A glutamate on a short stretch of helix, with an arginine on one side and a glutamine on the other, marked this site on the large ribosomal subunit protein uL18c of Florideophyceae.

Target sequence: MRNKIKGTSVRPRFYVFRSNKHIYAQIIDDTNNTVLTSSSSISQDIKINYKVKLYGNCKISKVIGCDIANKALKKGITQVVFDRGHKLYHGRIKALAEAAREQGIKF

Starting antibody Fv: VH: EVQLVESGGGLVQPGGSLRLSCAASGFTLDDAYIHWVRQAPGKGLEWVARINLLIGATRYADSVKGRFTISADTSKNTAYLQMNSLRAEDTAVYYCAKIDFFSPYNVMDVWGQGTLVTVSS VL: DIQMTQSPSSLSASVGDRVTITCRASQDLYFFGTNKLAWYQQKPGKAPKLLIYWASNLQSGVPSRFSGSGSGTDFTLTISSLQPEDFATYYCQQYDYLPRTFGQGTKVEIK

Backbone model:
């Protein structure tokens, strides 16, 4: 099943997905099929900048939520449509989403 | 043992400036949000500003945007609120409060004692 | 911004009374299984003290006579048996979005 969640250039799609060990976030303009920005727990920048080696899976998810939201806000993106895919709710996705909202991005 | 102590309040004329300090002890200002919340005499609480110390990002209430600047000096374990172009309606007790960035609860669980700012001609 | 409306603005009560304070948000505060609503107590000349987070979870060290309830937009703080130290002003706060906004406060006074 493909849900009908779509983003635009004005209100892009905030897509979050996870593997067993990592979590990923993207801001996507579906009208242009463009990834506007992204963040992931495998990124070397995240590991260096946020001391992620010292934290568990939910802590890294808060860092990713903070990072993706800050990148989006710096690009002038203030409102998004949240898309967690077909995966069931997970504590990591909750942690990421809450951290993103605290930065000031709306969804 | 975890404490925040505000200082720098006082009497100032309209159009003047003050810098408030929020000194932390018992923890390091590395992975926290620091918020400023104010309370006019006999009135309720109003959120003013926040700094995310993990990334340095700031947010402001519309009532103070462009006039107030929140910052921090981690080497001094202190956050600051620079208040410019002060107005009579800025008269309040100013509190700083902390939220641990990694806390799942995301609540202001530590508050300073407050510092009074009076803007009067 | 999310508007928070508290009721009543003040009340008079005696020691031992059951006290109920309500708080209404202008939009739903429920997100990923929790309501982003906190309750604070403030005594004159003191900073606010956190009582309740997630609408119903009691902060450590807060007496069990305090309880919170509600979901979505409507919330209640209850003090089951008022004690002398509970005469204070109580604030609800939403923390779902910035700006974090507070209710106008409810002053609980000795009858």
């Amino acid at each position: 099943m493909r849900n009908k969640i779509k983003g635009t250039s004005v209100r892009p799609r905030f897509y979050v997905f996870r593997s067993n060990k990592h979590i990923y976030a993207q801001i996507i303009d579906d009208t242009n099929n463009t990834v506007l920005t992204s963040s992931s727990s495998i990124s070397q920048d995240i590991k260096i900048n946020y001391k992620v080696k010292l934290y568990g899976n939910c802590k890294i998810s808060k860092v990713i939520g903070c990072d993706i939201a800050n990148k989006a806000l710096k690009k002038g993106i203030t409102q998004v449509v949240f898309d967690r895919g077909h995966k069931l709710y997970h504590g990591r996705i909750k942690a990421l989403a809450e951290a993103a909202r605290e930065q000031g991005i709306k969804f | 043992e975890v404490q925040l102590v505000e200082s720098g309040g006082g009497l100032v004329q309209p159009g003047g400036s003050l810098r408030l300090s929020c000194a932390a002890s018992g923890f390091t200002l590395d992975d926290a949000y620091i918020h400023w919340v104010r309370q006019a005499p006999g009135k309720g609480l109003e959120w003013v500003a926040r700094i995310n110390l993990l990334i340095g990002a700031t947010r402001y209430a519309d009532s103070v945007k462009g006039r107030f600047t929140i910052s921090a000096d981690t080497s001094k374990n202190t956050a600051y609120l620079q208040m410019n172009s002060l107005r009579a309606e800025d008269t309040a007790v100013y509190y700083c409060a902390k939220i641990d960035f990694f806390s799942p609860y995301n609540v202001m669980d530590v508050w300073g004692q407050g510092t009074l700012v009076t803007v009067s001609s | 911004d999310i508007q928070m409306t508290q009721s009543p603005s003040s009340l008079s009560a005696s020691v031992g009374d059951r006290v109920t304070i309500t708080c209404r948000a202008s939009q739903d505060l429920y997100f990923f299984g929790t309501n982003k609503l906190a309750w604070y107590q403030q005594k004159p000349g003191k900073a606010p003290k956190l009582l309740i987070y997630w609408a119903s979870n009691l902060q450590s060290g807060v007496p069990s006579r305090f309880s919170g309830s509600g979901s979505g937009t409507d919330f209640t703080l209850t003090i089951s048996s008022l004690q002398p130290e509970d005469f204070a002003t109580y604030y609800c706060q939403q923390y779902d979005y910035l700006p974090r906004t507070f209710g106008q406060g409810t002053k609980v006074e000795i009858k």

Residues are numbered sequentially along each chain, and antibody residues are called heavy or light. All structures and binding outcomes here were computed, not measured. Each mutant was made from, and compared with, the best design up to that point, called the working design.

## Mutant 1

Heavy R50T/R59M replaced arginines that hydrogen-bonded to the backbone of target Glu102 and Gln103, respectively. Predicted engagement of the target waned sharply. No reliable binding pose emerged, possibly because the shorter, uncharged side chains could not anchor that backbone.

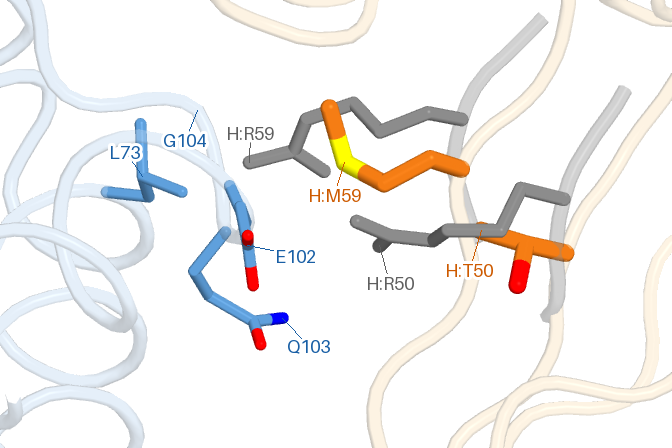
Heavy R50T/R59M near target Glu102 and Gln103, with old side chains gray, new ones orange and target residues blue. Each close-up shows one of several predicted models, with close polar atoms joined by dashes; the discussion ignores those that don't recur across predictions.

## Mutant 2

Heavy F102L came with light K36N. The phenylalanine lay against target Tyr55, Lys59 and Val63, and the lysine formed a salt bridge with target Glu98. The mutant was predicted to be the weaker binder. The leucine retained only Lys59 and the asparagine merely grazed Glu98, so lost packing or lost charge pairing could have been responsible.

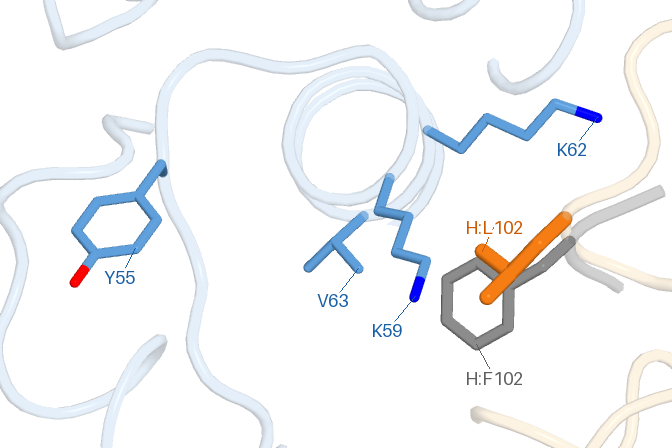
Heavy F102L beside target Tyr55, Lys59 and Val63.

## Mutant 3

Heavy F101L and light R100E replaced a ring resting on target Lys62, Val63 and Cys66, and an arginine paired with target Glu102. The swaps appeared to hurt predicted binding. The leucine shifted toward target Lys59, while the new glutamate faced Glu102, probably turning attraction into repulsion.

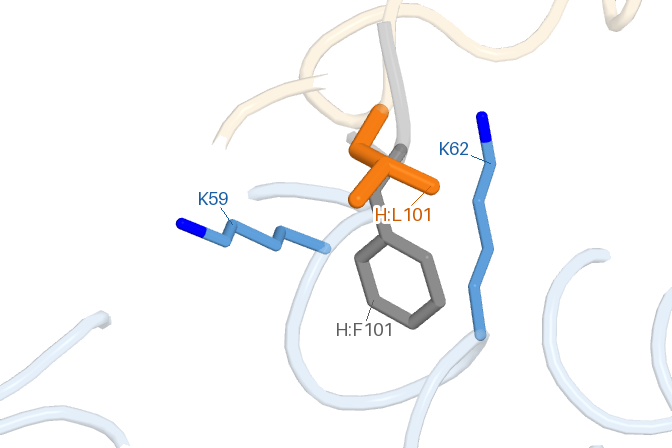
Heavy F101L near target Lys59 and Lys62, with the old binder laid onto the new pose.

## Mutant 4

Heavy F101L returned, now with heavy D31G and light Y95K. The aspartate had no stable contact, and the tyrosine only brushed target Glu102. Predicted affinity hardly moved. The leucine skimmed target Lys62 and Cys66, and neither other new residue made lasting contact. The ring therefore looked dispensable, casting suspicion on light R100E in mutant 3.

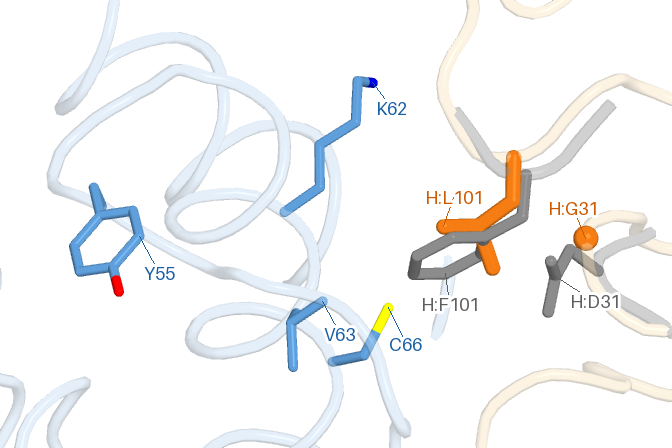
Heavy D31G/F101L with target Lys62, Val63 and Cys66.

## Mutant 5

Heavy R50T/L54W/N106E altered the arginine bonded to the target Glu102 backbone, a leucine against target Tyr50 and an asparagine hydrogen-bonded to Glu102. The modelled hold on the target was far weaker. No dependable pose was found. R50T was shared with mutant 1, although tryptophan's bulk or another acid near Glu102 could also have contributed.

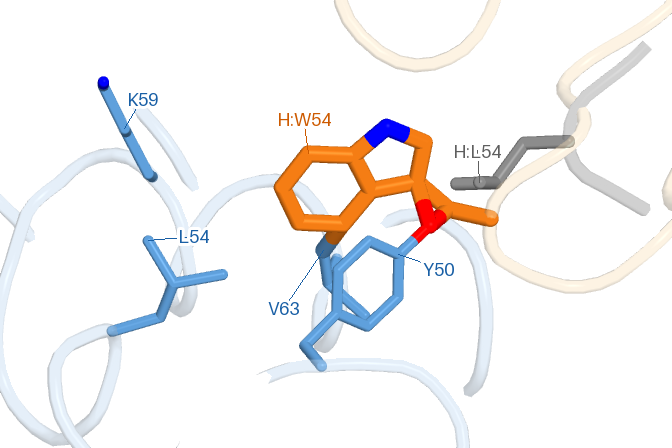
Heavy L54W near target Tyr50 and Val63.

## Mutant 6

Heavy I55P/R59Y replaced an isoleucine touching target Tyr50, Cys66 and Asn70, and the arginine bonded to the target Gln103 backbone. With these swaps, the predicted interaction remained much the same. Proline kept only Cys66, while tyrosine settled against target Gly104. Heavy position 59 apparently did not require arginine.

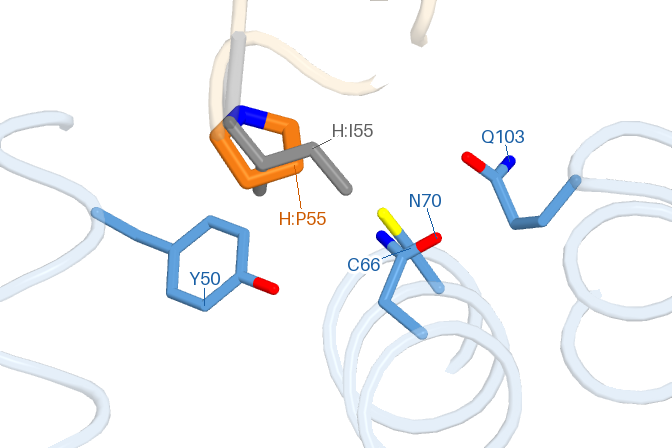
Heavy I55P beside target Tyr50, Cys66 and Asn70.

## Mutant 7

Heavy F102W/S103D changed the ring on target Tyr55, Lys59 and Val63, and a serine whose backbone hydrogen-bonded to target Lys62. Computed engagement persisted essentially unchanged. Tryptophan still covered Lys59 and Val63, suggesting that another large aromatic could serve, and aspartate made only slight contact with Lys62.

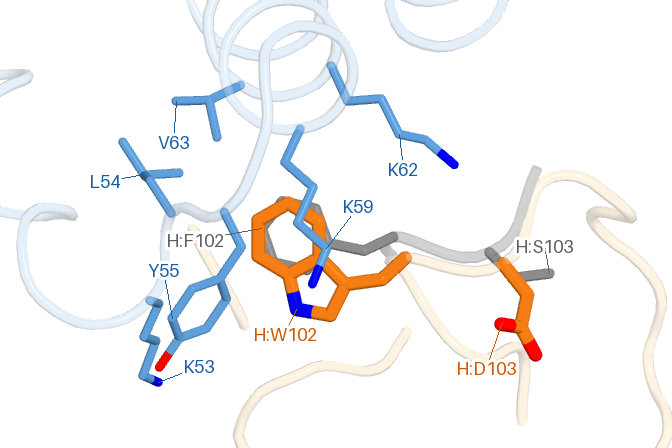
Heavy F102W/S103D near target Lys59, Lys62 and Val63.

## Mutant 8

Heavy F101R/F102D put charges in place of both rings on the target surface around Lys59, Val63 and Cys66. This mutant was predicted to be much the weaker binder. It had no trustworthy pose, plausibly because charged groups are costly to bury against a partly nonpolar patch.

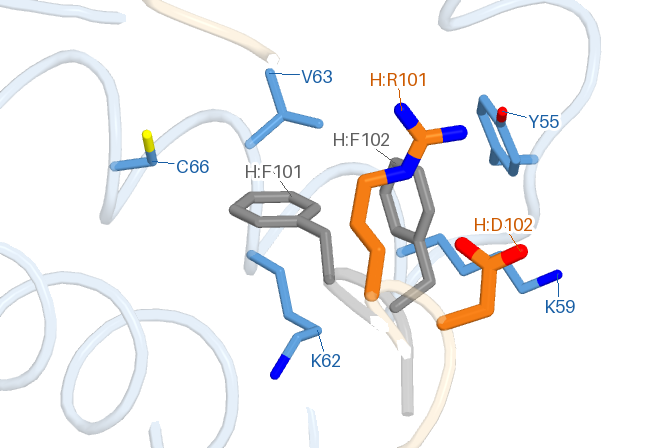
Heavy F101R/F102D laid onto the earlier design's pose, near target Lys59, Lys62, Val63 and Cys66.

## Mutant 9

Heavy F101H changed the ring on target Lys62, Val63 and Cys66. Alongside it, light Y97P removed a tyrosine that packed against target Arg101 and Lys106 and hydrogen-bonded to Arg101 and the target Phe107 backbone. The pair seemed to harm modelled binding. Histidine kept Lys62 and Cys66, but proline made no persistent contact, making the lost tyrosine the likelier cause.

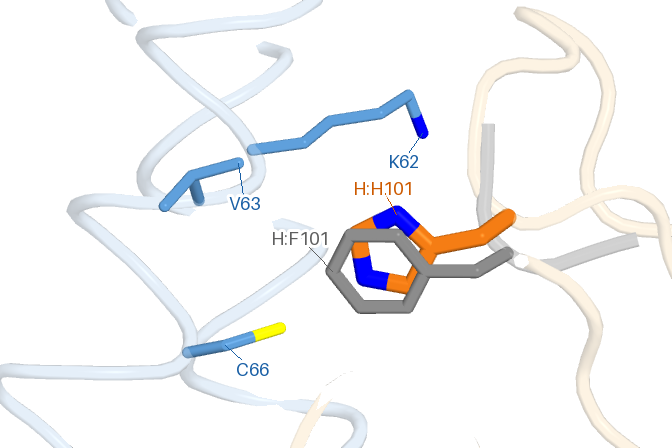
Heavy F101H against target Lys62, Val63 and Cys66.

## Mutant 10

Heavy I99M and light D96Y replaced an isoleucine with no regular contact and an aspartate salt-bridged to target Arg101. The prediction was a gain in affinity, and this became the working design. Methionine reached target Glu102, while tyrosine both packed against and hydrogen-bonded to Arg101. The added packing may have outweighed the lost salt bridge, though neither swap was tested alone.

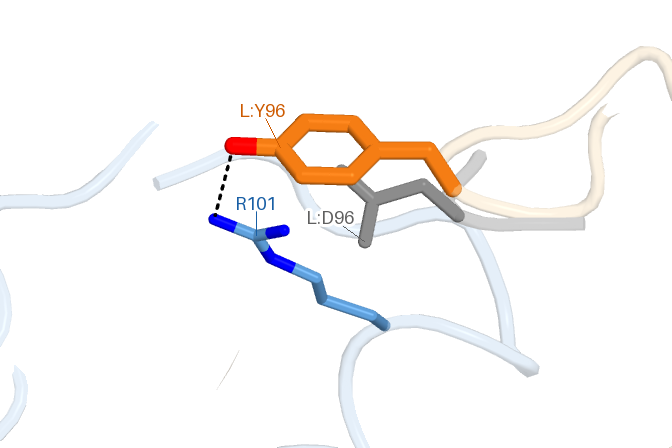
Light D96Y beside target Arg101.

## Mutant 11

Heavy S103L/N106T altered residues that now only grazed target Lys62 and, for the asparagine, target Glu98. The predicted hold on the target was weaker. Both replacements also made only glancing contacts, leaving the decline unexplained.

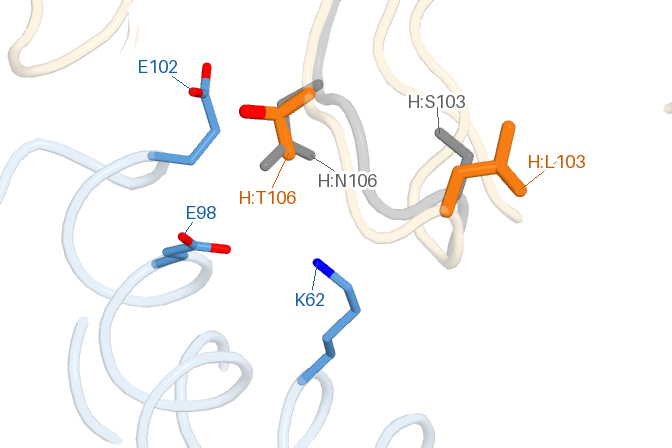
Heavy S103L/N106T near target Lys62, Glu98 and Glu102.

## Mutant 12

Heavy A32K/F101M/N106Y changed an alanine without stable contacts, the ring on target Lys62, Val63 and Cys66, and the asparagine skimming target Lys62 and Glu98. Once these swaps were introduced, the modelled interaction strengthened, and all were carried forward. Tyrosine hydrogen-bonded to Lys62 and packed against Glu98 and target Glu102, whereas methionine scarcely met Lys62 and lysine made no lasting contact. The tyrosine, long enough to span the gap, was the likeliest contributor, though this was not isolated.

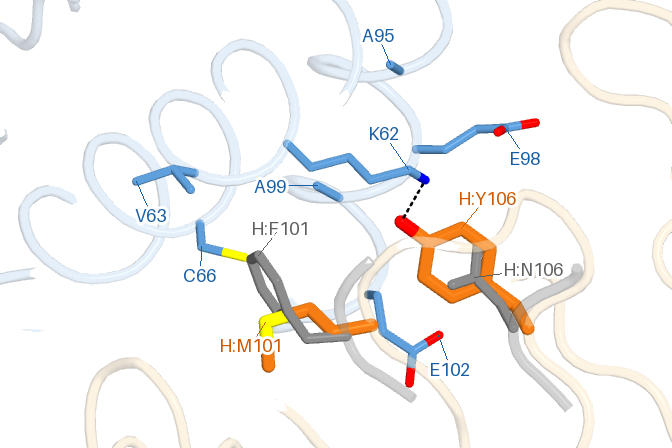
Heavy F101M/N106Y with target Lys62, Cys66, Glu98 and Glu102.

## Mutant 13

Heavy Y33A/N52L replaced residues that both hydrogen-bonded to target Gln103, the tyrosine also resting on target Glu102. Predicted engagement waned. Alanine lost touch with the target, and leucine packed against target Cys66. Heavy Arg50 picked up a bond to Gln103, but apparently could not make up for the lost polar partners.

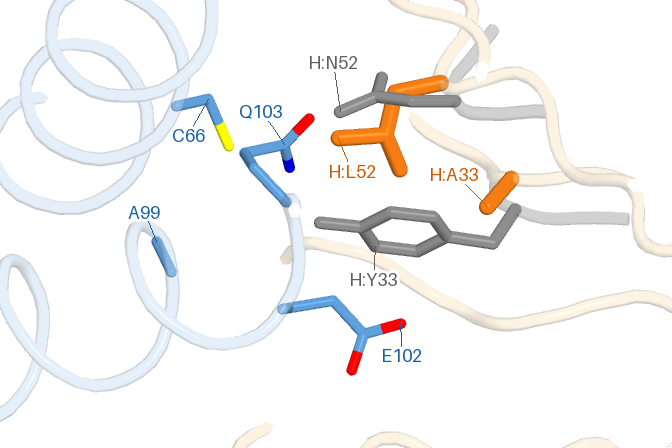
Heavy Y33A/N52L near target Cys66, Glu102 and Gln103.

## Mutant 14

Heavy L54Q/Y106R changed the leucine on target Tyr50 and the tyrosine spanning target Lys62, Glu98 and Glu102. The mutant was expected to bind more weakly than the working design. Glutamine still met Tyr50, and arginine formed a salt bridge with Glu102 but gave up the bond to Lys62. Charge pairing perhaps could not replace the ring's fit, although the more polar glutamine may have shared the blame.

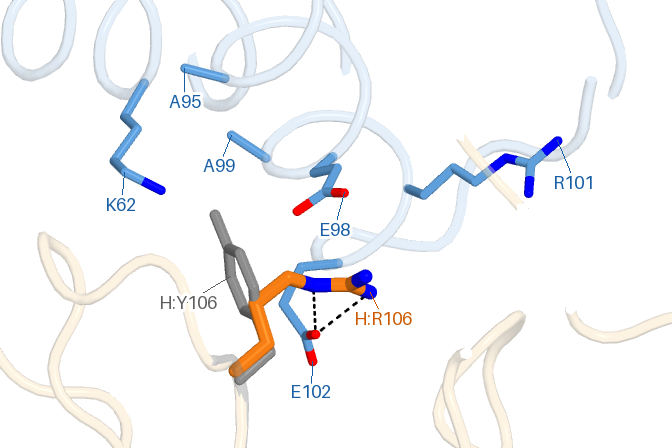
Heavy Y106R among target Lys62, Glu98 and Glu102.

## Mutant 15

Heavy R59F came with light Y30N. The arginine by now only brushed target Leu73, Gln103 and Gly104, and the tyrosine had no consistent contact. The swaps appeared to help predicted binding and joined the working design. Phenylalanine lay against Gly104, asparagine stayed clear of the target, and heavy Arg50 gained a bond to the Gln103 backbone. Glycine's exposed backbone may suit a flat ring, but mutant 6 had made a similar contact without net gain, and light-chain contacts shifted here too.

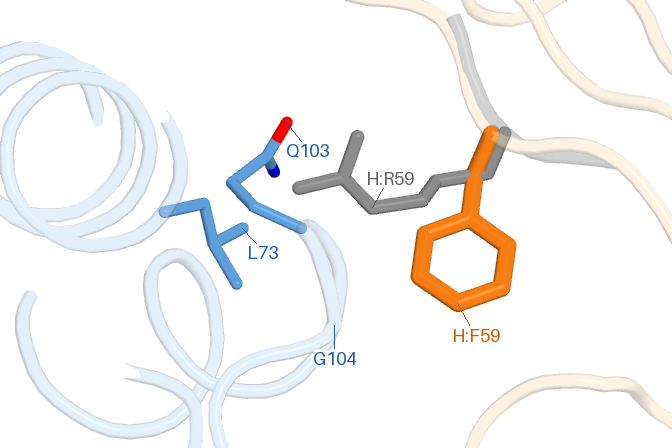
Heavy R59F beside target Leu73, Gln103 and Gly104.

## Mutant 16

Heavy L54Y and light F31K replaced a leucine on target Tyr50 and Val63, and a ring on target Tyr89, Arg101 and Phe107. The prediction was a loss of affinity. Tyrosine preserved the leucine's contacts, but lysine kept only Phe107 and approached the like-charged target Arg11. Lost aromatic packing and repulsion were the probable causes.

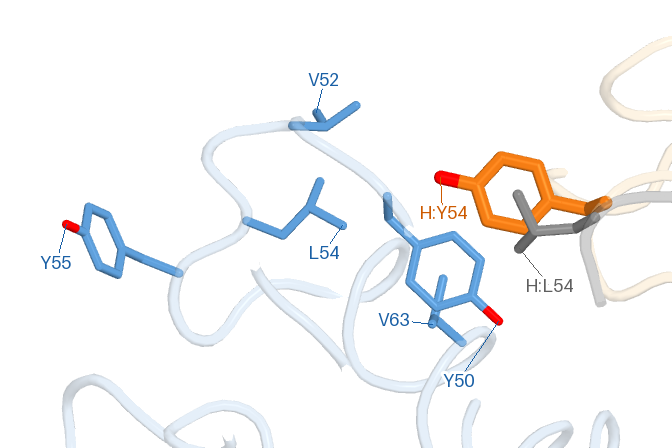
Heavy L54Y against target Tyr50 and Val63.

## What the target favored

Mutant 15 was the best design overall, with a confidently modelled interface and far better predicted binding than the start. It carried heavy A32K/R59F/I99M/F101M/N106Y and light Y30N/D96Y.

Final sequence: VH: EVQLVESGGGLVQPGGSLRLSCAASGFTLDDKYIHWVRQAPGKGLEWVARINLLIGATFYADSVKGRFTISADTSKNTAYLQMNSLRAEDTAVYYCAKMDMFSPYYVMDVWGQGTLVTVSS VL: DIQMTQSPSSLSASVGDRVTITCRASQDLNFFGTNKLAWYQQKPGKAPKLLIYWASNLQSGVPSRFSGSGSGTDFTLTISSLQPEDFATYYCQQYYYLPRTFGQGTKVEIK

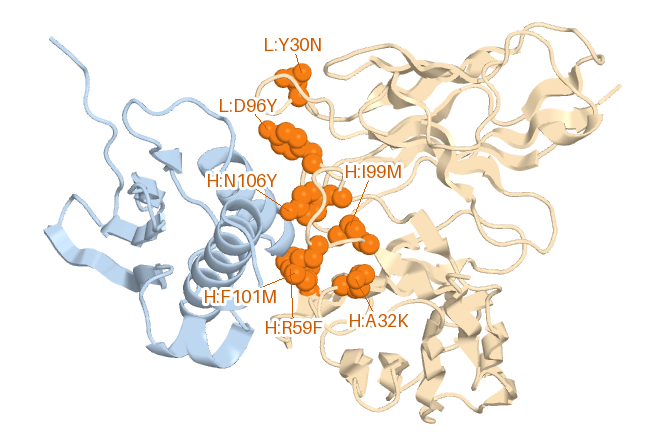
The final complex, with the target pale blue, the binder pale orange and side chains that differ from the start as orange spheres.

The predictions favored surrounding target Glu102 and Gln103 with polar partners: arginine at heavy 50 for their backbone, heavy Tyr33 and Asn52 for Gln103, and light Arg100 for the charge of Glu102. Heavy Met99 and Tyr106 added packing there, the tyrosine also reaching target Lys62.

Around this center, they favored aromatics: heavy 102 over target Lys59 and Val63, heavy 59 on target Gly104, and light 31, 96 and 97 along target Arg101, Lys106 and Phe107. Heavy 101 accepted leucine or methionine in place of its ring.

The predictions argued against shortening heavy Arg50, placing acids beside target Glu102, charging heavy 101 and 102 together, or introducing lysine near target Arg11. Because every mutant combined swaps, these preferences remained inferences.